The target was a DNA base-flipping protein.

Target sequence: MSDQNNFSQRVWQIIAAIPPGKVITYGDVAQLAGSPRAARQVGGVLRRLPEGSKLPWFRVINRHGRISLQGDDLFRQRDALEAEGIEVSDVGEIELEKYRWQI

Starting minibinder sequence: SSEIRKIILDVFRKEGLVLALAKKVAEDAMKEIDERLENGEVLSEEEIRKIAELYLERFRKNSPGVKNLLEYLQ

In silico complex, binder last:
């Protein structure tokens, strides 16, 4: 069973489907992809996206409602979220209850 | 009913949608089909498939990233 490429493709579809102005967590993506314990592997899929990818990787945050990236990557993710009207605190916190995609 | 849902999911399976997304689109299509049946309409399998295809196309238009991804993967 060749499930490894299929997992990445399922992750891609789920992320592509997140509406602008909404967020979900790495665990949410894993669950929707059919592998609920694979949140770390979701992170790996996102890290391997090619430069210039149009997938909205920035709409994925951690289970605590926080951007987990650091430095310039944190600011890039925050800027992208704010461009969609999502409020992000100075420390990278987002109100999950307010912005979580209800699927 | 169960048979109608199976017809709808068969349409979506052929499109390569991940199951969670297919279920969401199917629920929307089922809502319209149930409403028509409650109003006394009789729907053939062909008509049910056409409704499912319309909801799939609406989903693709409302989710252009998914549409583009599915076209790339084909």
């Amino acid at each position: 069973m060749s499930d490894q490429n299929n997992f990445s493709q399922r992750v891609w579809q789920i992320i592509a489907a997140i509406p602008p102005g909404k967020v979900i967590t790495y665990g949410d993506v894993a669950q929707l992809a059919g592998s609920p314990r694979a949140a770390r592997q979701v992170g790996g899929v996102l890290r391997r996206l090619p430069e210039g990818s149009k997938l909205p990787w920035f709409r994925v945050i951690n289970r605590h409602g926080r951007i987990s990236l650091q430095g310039d990557d944190l600011f890039r993710q925050r800027d992208a979220l704010e461009a969609e009207g999502i409020e992000v605190s100075d420390v990278g916190e987002i109100e999950l209850e307010k912005y979580r995609w209800q699927i | 009913s169960s048979e109608i849902r199976k017809i709808i999911l068969d349409v979506f399976r052929k499109e390569g949608l991940v199951l969670a997304l297919a279920k969401k689109v199917a629920e929307d299509a089922m809502k319209e089909i149930d409403e028509r049946l409650e109003n006394g309409e009789v729907l053939s399998e062909e008509e049910i498939r056409k409704i499912a295809e319309l909801y799939l196309e609406r989903f693709r238009k409302n989710s252009p990233g998914v549409k583009n991804l599915l076209e790339y993967l084909q």

All structures here were modeled, so every effect on binding is a prediction rather than a measurement.

## Mutant 1: positions 23, 71 and 72

The first mutant changed the binder's lysine 23 to glutamate, glutamate 71 to aspartate and tyrosine 72 to tryptophan. None of the original residues was in steady contact with the target. The mutant was expected to bind about as well as the starting design, which remained the baseline. The new side chains also made no lasting contact, probably explaining why even a charge reversal mattered little.

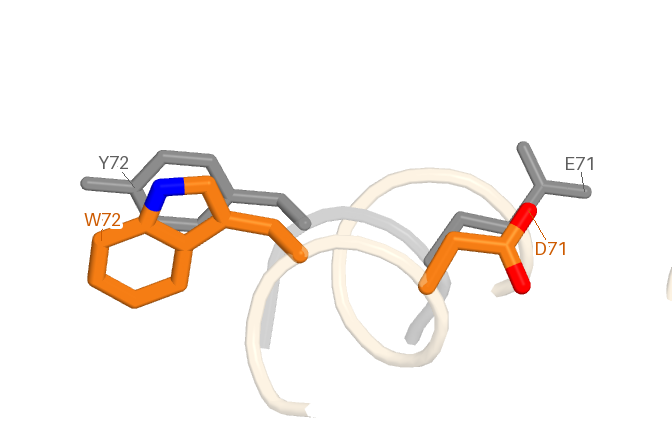
Tyrosine 72 to tryptophan and glutamate 71 to aspartate, with old side chains gray and new ones orange; target residues, blue in close-ups, were too distant to draw. Dashes in these pictures mark polar contacts in a single prediction; only those that persist from model to model count as bonds in the text.

## Mutant 2: positions 35, 49 and 65

Glutamate 35 was changed to arginine, arginine 49 to lysine and glycine 65 to alanine. Only Gly65, in the binder's fourth helix, had reached the target, grazing its Ala16. A much weaker binder was expected, and the model could not place it reliably. The substitution at the interface was a natural suspect, but its effect could not be separated from the other two.

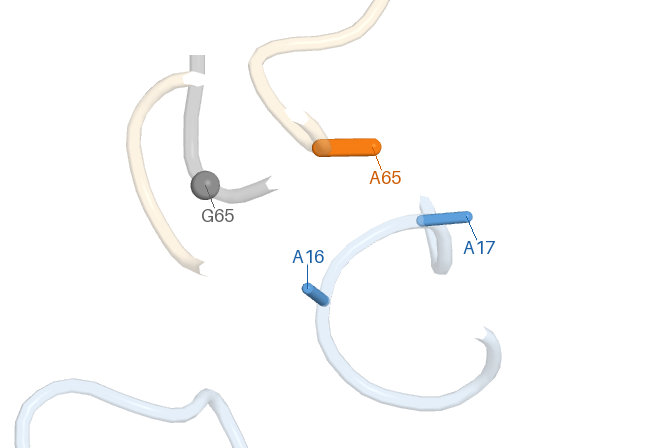
Glycine 65 to alanine, beside the target's Ala16 and Ala17.

## Mutant 3: positions 16, 20 and 65

This mutant combined glycine 16 to histidine, alanine 20 to lysine and glycine 65 to threonine. The loop residue Gly16 had made a backbone hydrogen bond to target Gln13, Ala20 in the second helix had rested against target Leu32, and Gly65 had brushed target Ala16.

The combination was expected to be a far weaker binder, with no dependable arrangement on the target. Histidine may have strained a loop shape suited to glycine, or the long, charged lysine may have fitted poorly against a hydrophobic leucine.

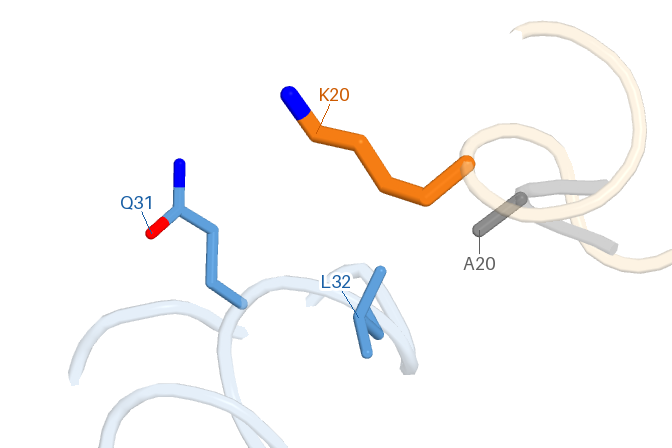
Alanine 20 to lysine, near the target's Gln31 and Leu32.

## Mutant 4: position 66

A single substitution took valine 66 to alanine in the fourth helix, where the valine had packed against the target's Ala16 and Ala17. The result was expected to bind much more weakly, and its placement became uncertain. Because those target alanines have so little side chain, the binder probably had to supply the bulk for close packing, and losing two methyl groups would have left a gap.

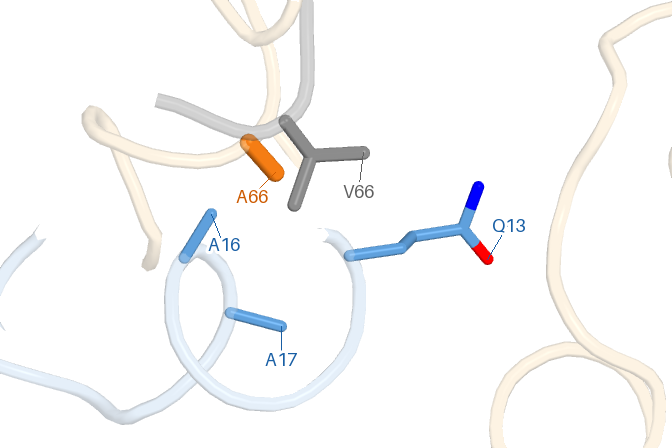
Valine 66 to alanine, facing the target's Gln13, Ala16 and Ala17.

## Mutant 5: position 73

Near the end of the same helix, leucine 73 was changed to isoleucine. Leu73 had leaned on the target's Gln9. This mutant was expected to be a weaker binder than the baseline, and its contacts could not be assigned with confidence. Isoleucine matches leucine in size but branches closer to the backbone, which may have suited both the helix and the contact less well.

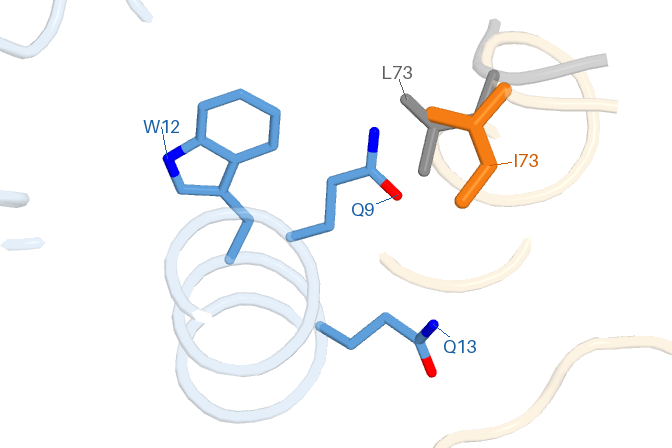
Leucine 73 to isoleucine, with the target's Gln9, Trp12 and Gln13.

## Mutant 6: position 65

Changing glycine 65 to tryptophan put the largest side chain where the binder had only skimmed target Ala16. The expectation was a much weaker binder, for which no convincing complex emerged. The rigid double ring was probably hard to accommodate so close to the target's helix.

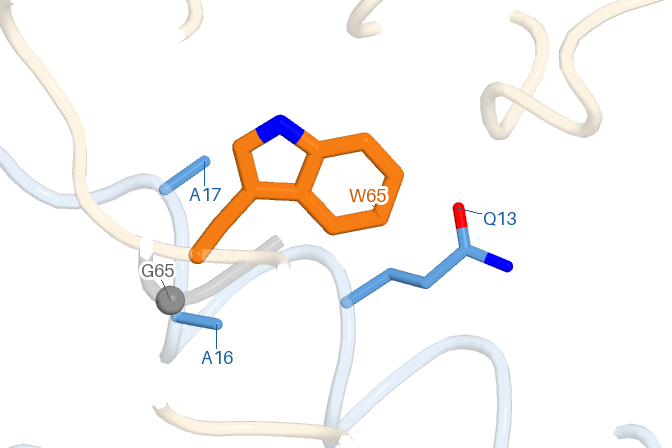
Glycine 65 to tryptophan, beside the target's Gln13, Ala16 and Ala17.

## Mutant 7: positions 23, 50 and 70

The substitutions were lysine 23 to glutamate, lysine 50 to arginine and leucine 70 to glutamate. Neither lysine had engaged the target, while Leu70 in the fourth helix had lightly touched target Gln13. Together they were expected to give a weaker binder.

None of the new residues held a contact, but the interface changed elsewhere. The binder's Ser63, Pro64 and Asn68 met the target's Ala17, Pro20 and Lys54, respectively, while binder Leu21 lost target Gln13 and binder Leu73 lost target Gln9. The added contacts apparently did not compensate for the lost leucine packing.

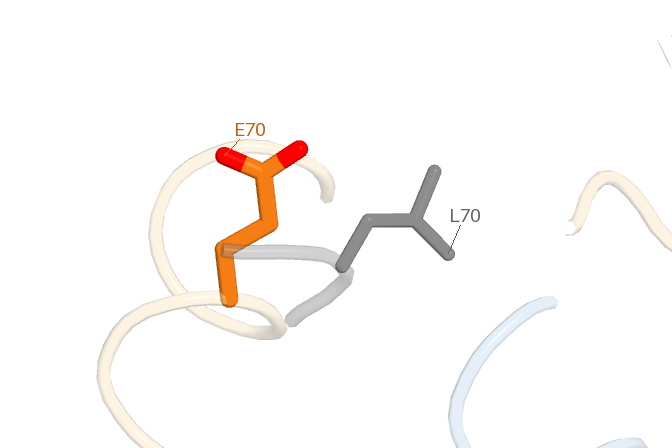
Leucine 70 to glutamate, with the old binder overlaid on the new pose and no target residue near enough to draw.

## Mutant 8: positions 12, 29 and 70

Phenylalanine 12 went to leucine, alanine 29 to valine and leucine 70 to isoleucine. The first two, in the first and second helices, had no stable target contact, and Leu70 had just reached target Gln13. The mutant was expected to bind more weakly and had no well-defined position on the target. Altered packing within the binder or the new branching at position 70 could have been responsible.

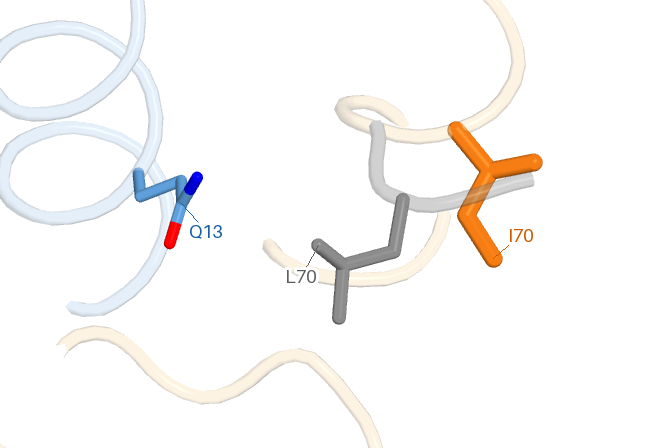
Leucine 70 to isoleucine, next to the target's Gln13.

## Mutant 9: position 65

Here the only substitution was glycine 65 to leucine, at the site of the glancing contact with target Ala16. This mutant was expected to be a stronger binder and became the baseline.

Leu65 packed against both Ala16 and Pro56 of the target, spanning a helix and a loop. Leucine probably had the length to bury this hydrophobic surface and the flexibility to fit where tryptophan could not. Alanine and threonine may have been too short, although both had been tried only alongside other substitutions.

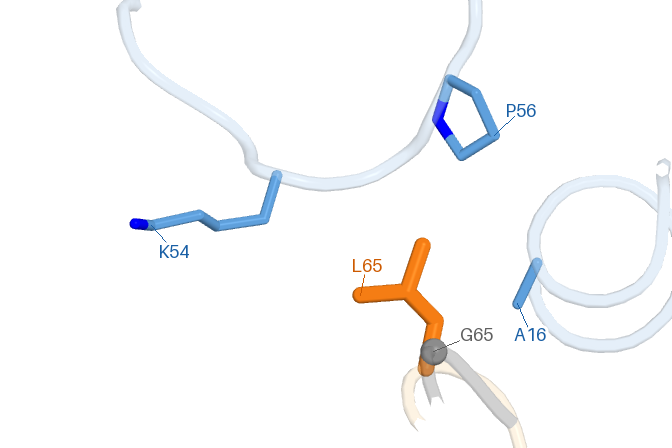
Glycine 65 to leucine, among the target's Ala16, Lys54 and Pro56.

## Mutant 10: position 17

With Leu65 carried forward, the binder's leucine 17 was changed to threonine. This loop residue had made only marginal contact with target Gln13. A far weaker binder was expected, and no trustworthy pose was found. So faint a contact did not explain the loss. Leu17 may instead have supported the loop from which its neighbors, Gly16 and Val18, made backbone hydrogen bonds to that glutamine.

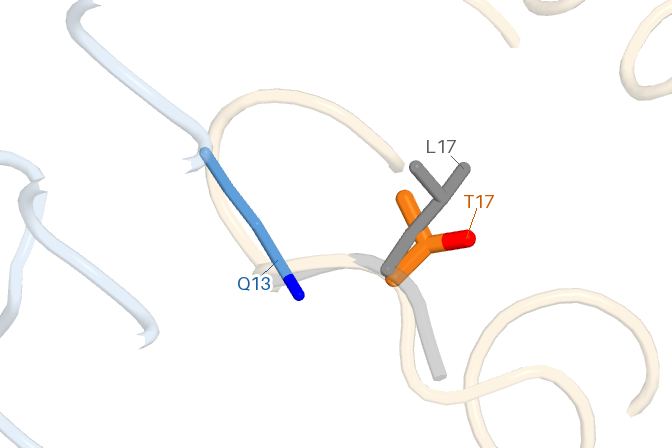
Leucine 17 to threonine, near the target's Gln13.

## Mutant 11: position 65

Changing leucine 65 to phenylalanine replaced the side chain that lay against the target's Ala16 and Pro56. The mutant was expected to be a much weaker binder and could not be positioned with confidence. Together with the tryptophan result, this suggested that hydrophobicity alone was insufficient: the site seemed to accept leucine's branched shape but not a flat aromatic ring.

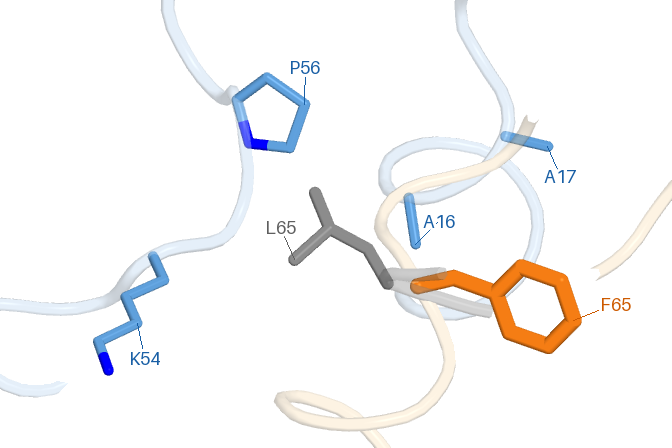
Leucine 65 to phenylalanine, with the target's Ala16, Ala17, Lys54 and Pro56.

## Mutant 12: position 70

Next came leucine 70 to phenylalanine. In the current baseline, Leu70 sat against the target's Gln13. Binding was expected to be far weaker. Phe70 still packed against the same glutamine, so the contacts offered no clear explanation. The ring may have fitted less comfortably around a target residue that several parts of the binder shared.

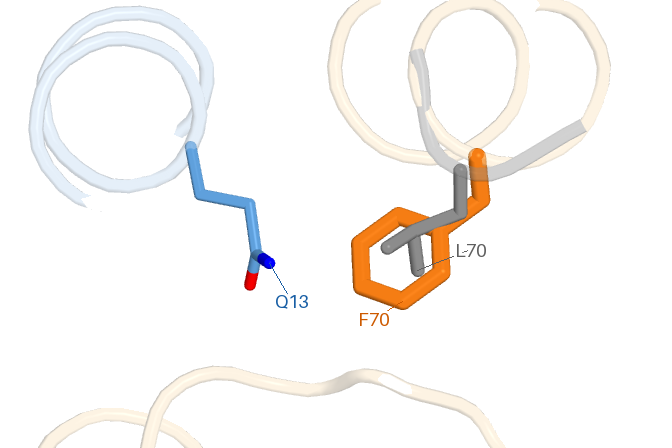
Leucine 70 to phenylalanine, beside the target's Gln13.

## Mutant 13: position 24

In the second helix, lysine 24 was changed to tyrosine. The lysine had lain against Ile103, at the end of the target chain. The substitution was expected to make a stronger binder, and Tyr24 joined Leu65 in the baseline.

Tyr24 kept the contact with target Ile103 and added one with target Trp101. A broad aromatic ring probably matched these hydrophobic side chains better than a flexible, charged lysine had.

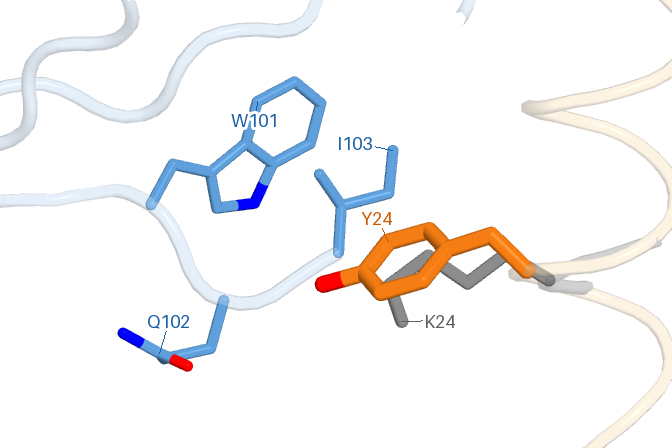
Lysine 24 to tyrosine, with the target's Trp101, Gln102 and Ile103.

## Mutant 14: positions 18, 68 and 70

This mutant changed valine 18 to serine, asparagine 68 to glutamate and leucine 70 to valine. Val18 had packed against the target's Arg10 and Gln13, with a backbone hydrogen bond to the latter. Leu70 had also contacted that glutamine, whereas Asn68 had no regular partner.

The mutant was expected to bind much more weakly, and its pose was unresolved. Shrinking two hydrophobic side chains around target Gln13 was a plausible cause, though no substitution was tested alone.

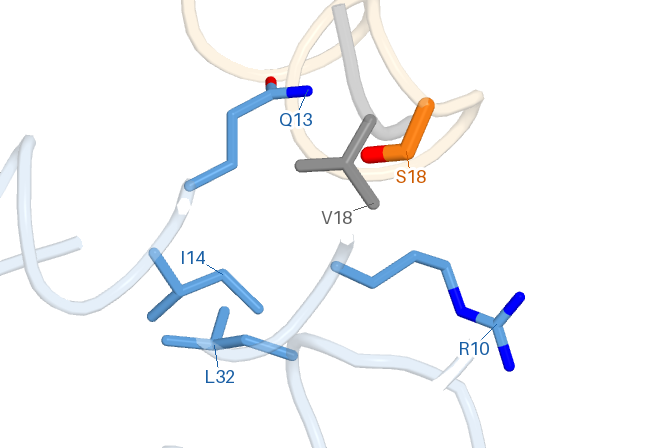
Valine 18 to serine, with the mutant overlaid on the earlier pose near the target's Arg10, Gln13, Ile14 and Leu32.

## Mutant 15: positions 16, 24 and 73

Glycine 16 was changed to methionine, tyrosine 24 to tryptophan and leucine 73 to tyrosine. Gly16 had hydrogen-bonded to target Gln13, Tyr24 had covered target Trp101 and Ile103, and Leu73 had met target Gln9. A much weaker binder was expected.

The binder adopted a different pose, with Trp24 against the target's Arg10, Gln13, Ile14 and Ala33, and neither Met16 nor Tyr73 in steady contact. The tryptophan's new partners probably reflected the loss of the original arrangement, so they were no sign of a better fit.

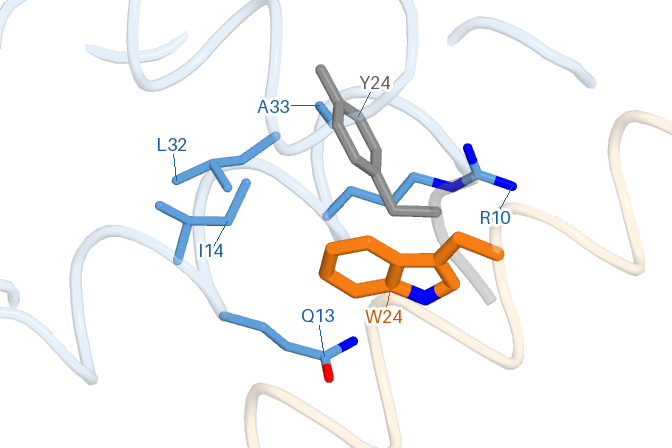
Tyrosine 24 to tryptophan, with the old binder overlaid on the new pose near the target's Arg10, Gln13, Ile14, Leu32 and Ala33.

## Mutant 16: positions 17, 21 and 24

The substitutions were leucine 17 to histidine, leucine 21 to asparagine and tyrosine 24 to asparagine. Leu17 had grazed target Gln13, Leu21 had packed against target Gln13 and Ala17, and Tyr24 against target Trp101 and Ile103.

This was expected to be a far weaker binder, and the model settled on no clear complex. The more polar replacements probably gave up hydrophobic packing, although the share of each was unknown.

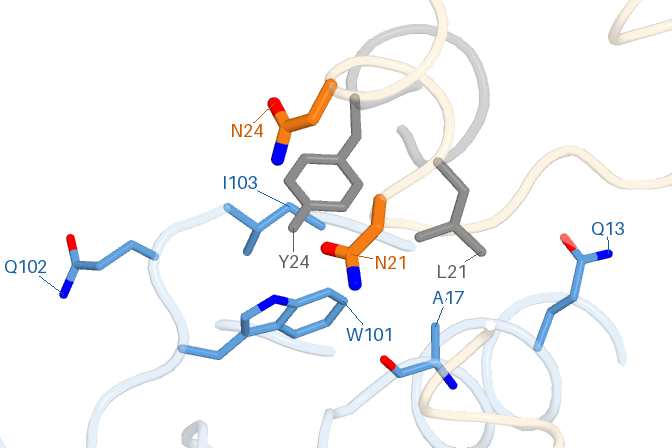
Leucine 21 and tyrosine 24 to asparagine, with the mutant overlaid on the earlier pose near the target's Gln13, Ala17, Trp101, Gln102 and Ile103.

## Mutant 17: positions 62, 63 and 72

Asparagine 62 went to alanine in the third helix, serine 63 to arginine in the following loop, and tyrosine 72 to tryptophan. None had held a steady target contact. The mutant was expected to be a stronger binder, and all three substitutions entered the baseline.

Arg63 packed against target Ala17 and hydrogen-bonded to its backbone, Trp72 brushed target Trp12, and Ala62 stayed out of contact. Binder Leu70 lost its packing with target Gln13. Arginine's long reach offered the likeliest explanation, since Trp72 had earlier been part of a neutral mutant, but its effect was not isolated.

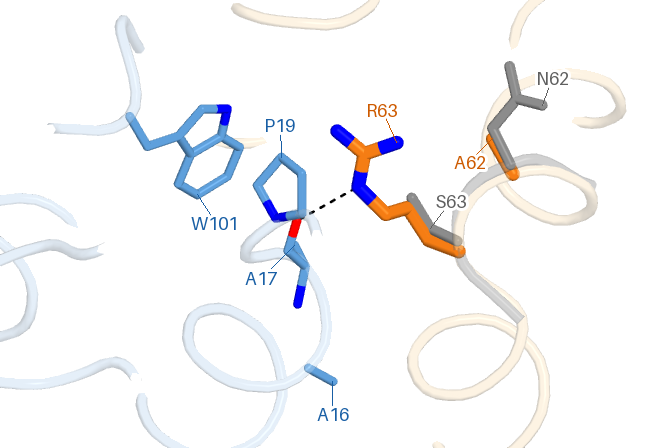
Serine 63 to arginine and asparagine 62 to alanine, near the target's Ala16, Ala17, Pro19 and Trp101.

## Mutant 18: positions 9, 53 and 68

This mutant changed leucine 9 to isoleucine, glutamate 53 to arginine and asparagine 68 to glutamate, all at helical positions without a lasting target contact. A stronger binder was expected, and the three substitutions were kept.

Glu68 formed a salt bridge with target Lys54, and binder Leu70 regained its packing against target Gln13, while Ile9 and Arg53 remained outside the interface. The charge pair plausibly helped, though indirect effects of the other two could not be excluded. Glu68 had also appeared in mutant 14, where the accompanying substitutions may have masked any benefit.

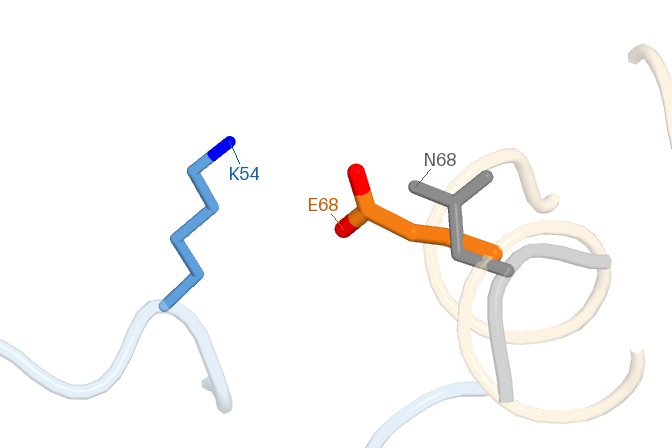
Asparagine 68 to glutamate, beside the target's Lys54.

## What the predictions favored

Mutant 18 was the best design overall. It had a confidently modeled interface and was expected to be a much stronger binder than the starting design.

Final sequence: SSEIRKIIIDVFRKEGLVLALAKYVAEDAMKEIDERLENGEVLSEEEIRKIARLYLERFRKARPLVKELLEWLQ

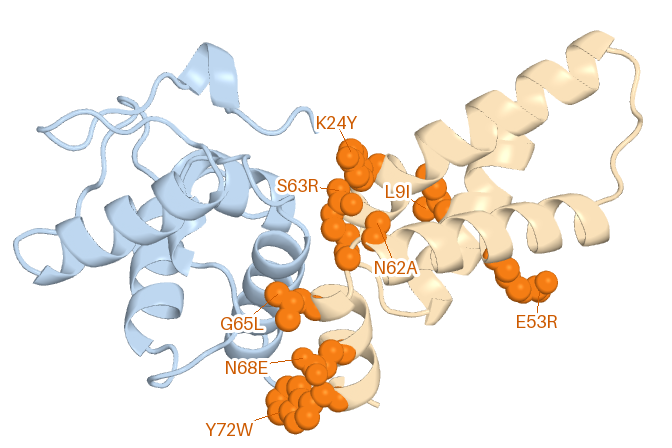
The whole final complex, with the target pale blue, the binder pale orange and side chains that differ from the start as orange spheres.

The predictions favored closely fitted aliphatic side chains along the target helix from Gln9 to Ala17, supplied by the binder's Val18, Leu21, Val66, Leu69, Leu70 and Leu73. Target Gln13 was central, also forming hydrogen bonds with the backbone of binder Gly16 and Val18, while the small Ala20 rested against target Leu32.

Around that core, they favored a leucine at position 65, which in the final model lay against target Ala16 and Lys54, and a tyrosine at 24, which covered target Trp101 and Ile103 and hydrogen-bonded to the tryptophan. With support only from combined substitutions, they also favored Arg63 reaching target Ala17 and Pro19, Glu68 pairing with target Lys54, and Trp72 packing against target Trp12.

They disfavored aromatic rings at binder positions 65 and 70, alanine at 66, isoleucine at 73 and threonine at 17. Combinations that replaced Gly16 or put polar side chains at 18, 20 or 21 also fared poorly. Predicted binding improved when the core residues were preserved and new contacts were added at the edges.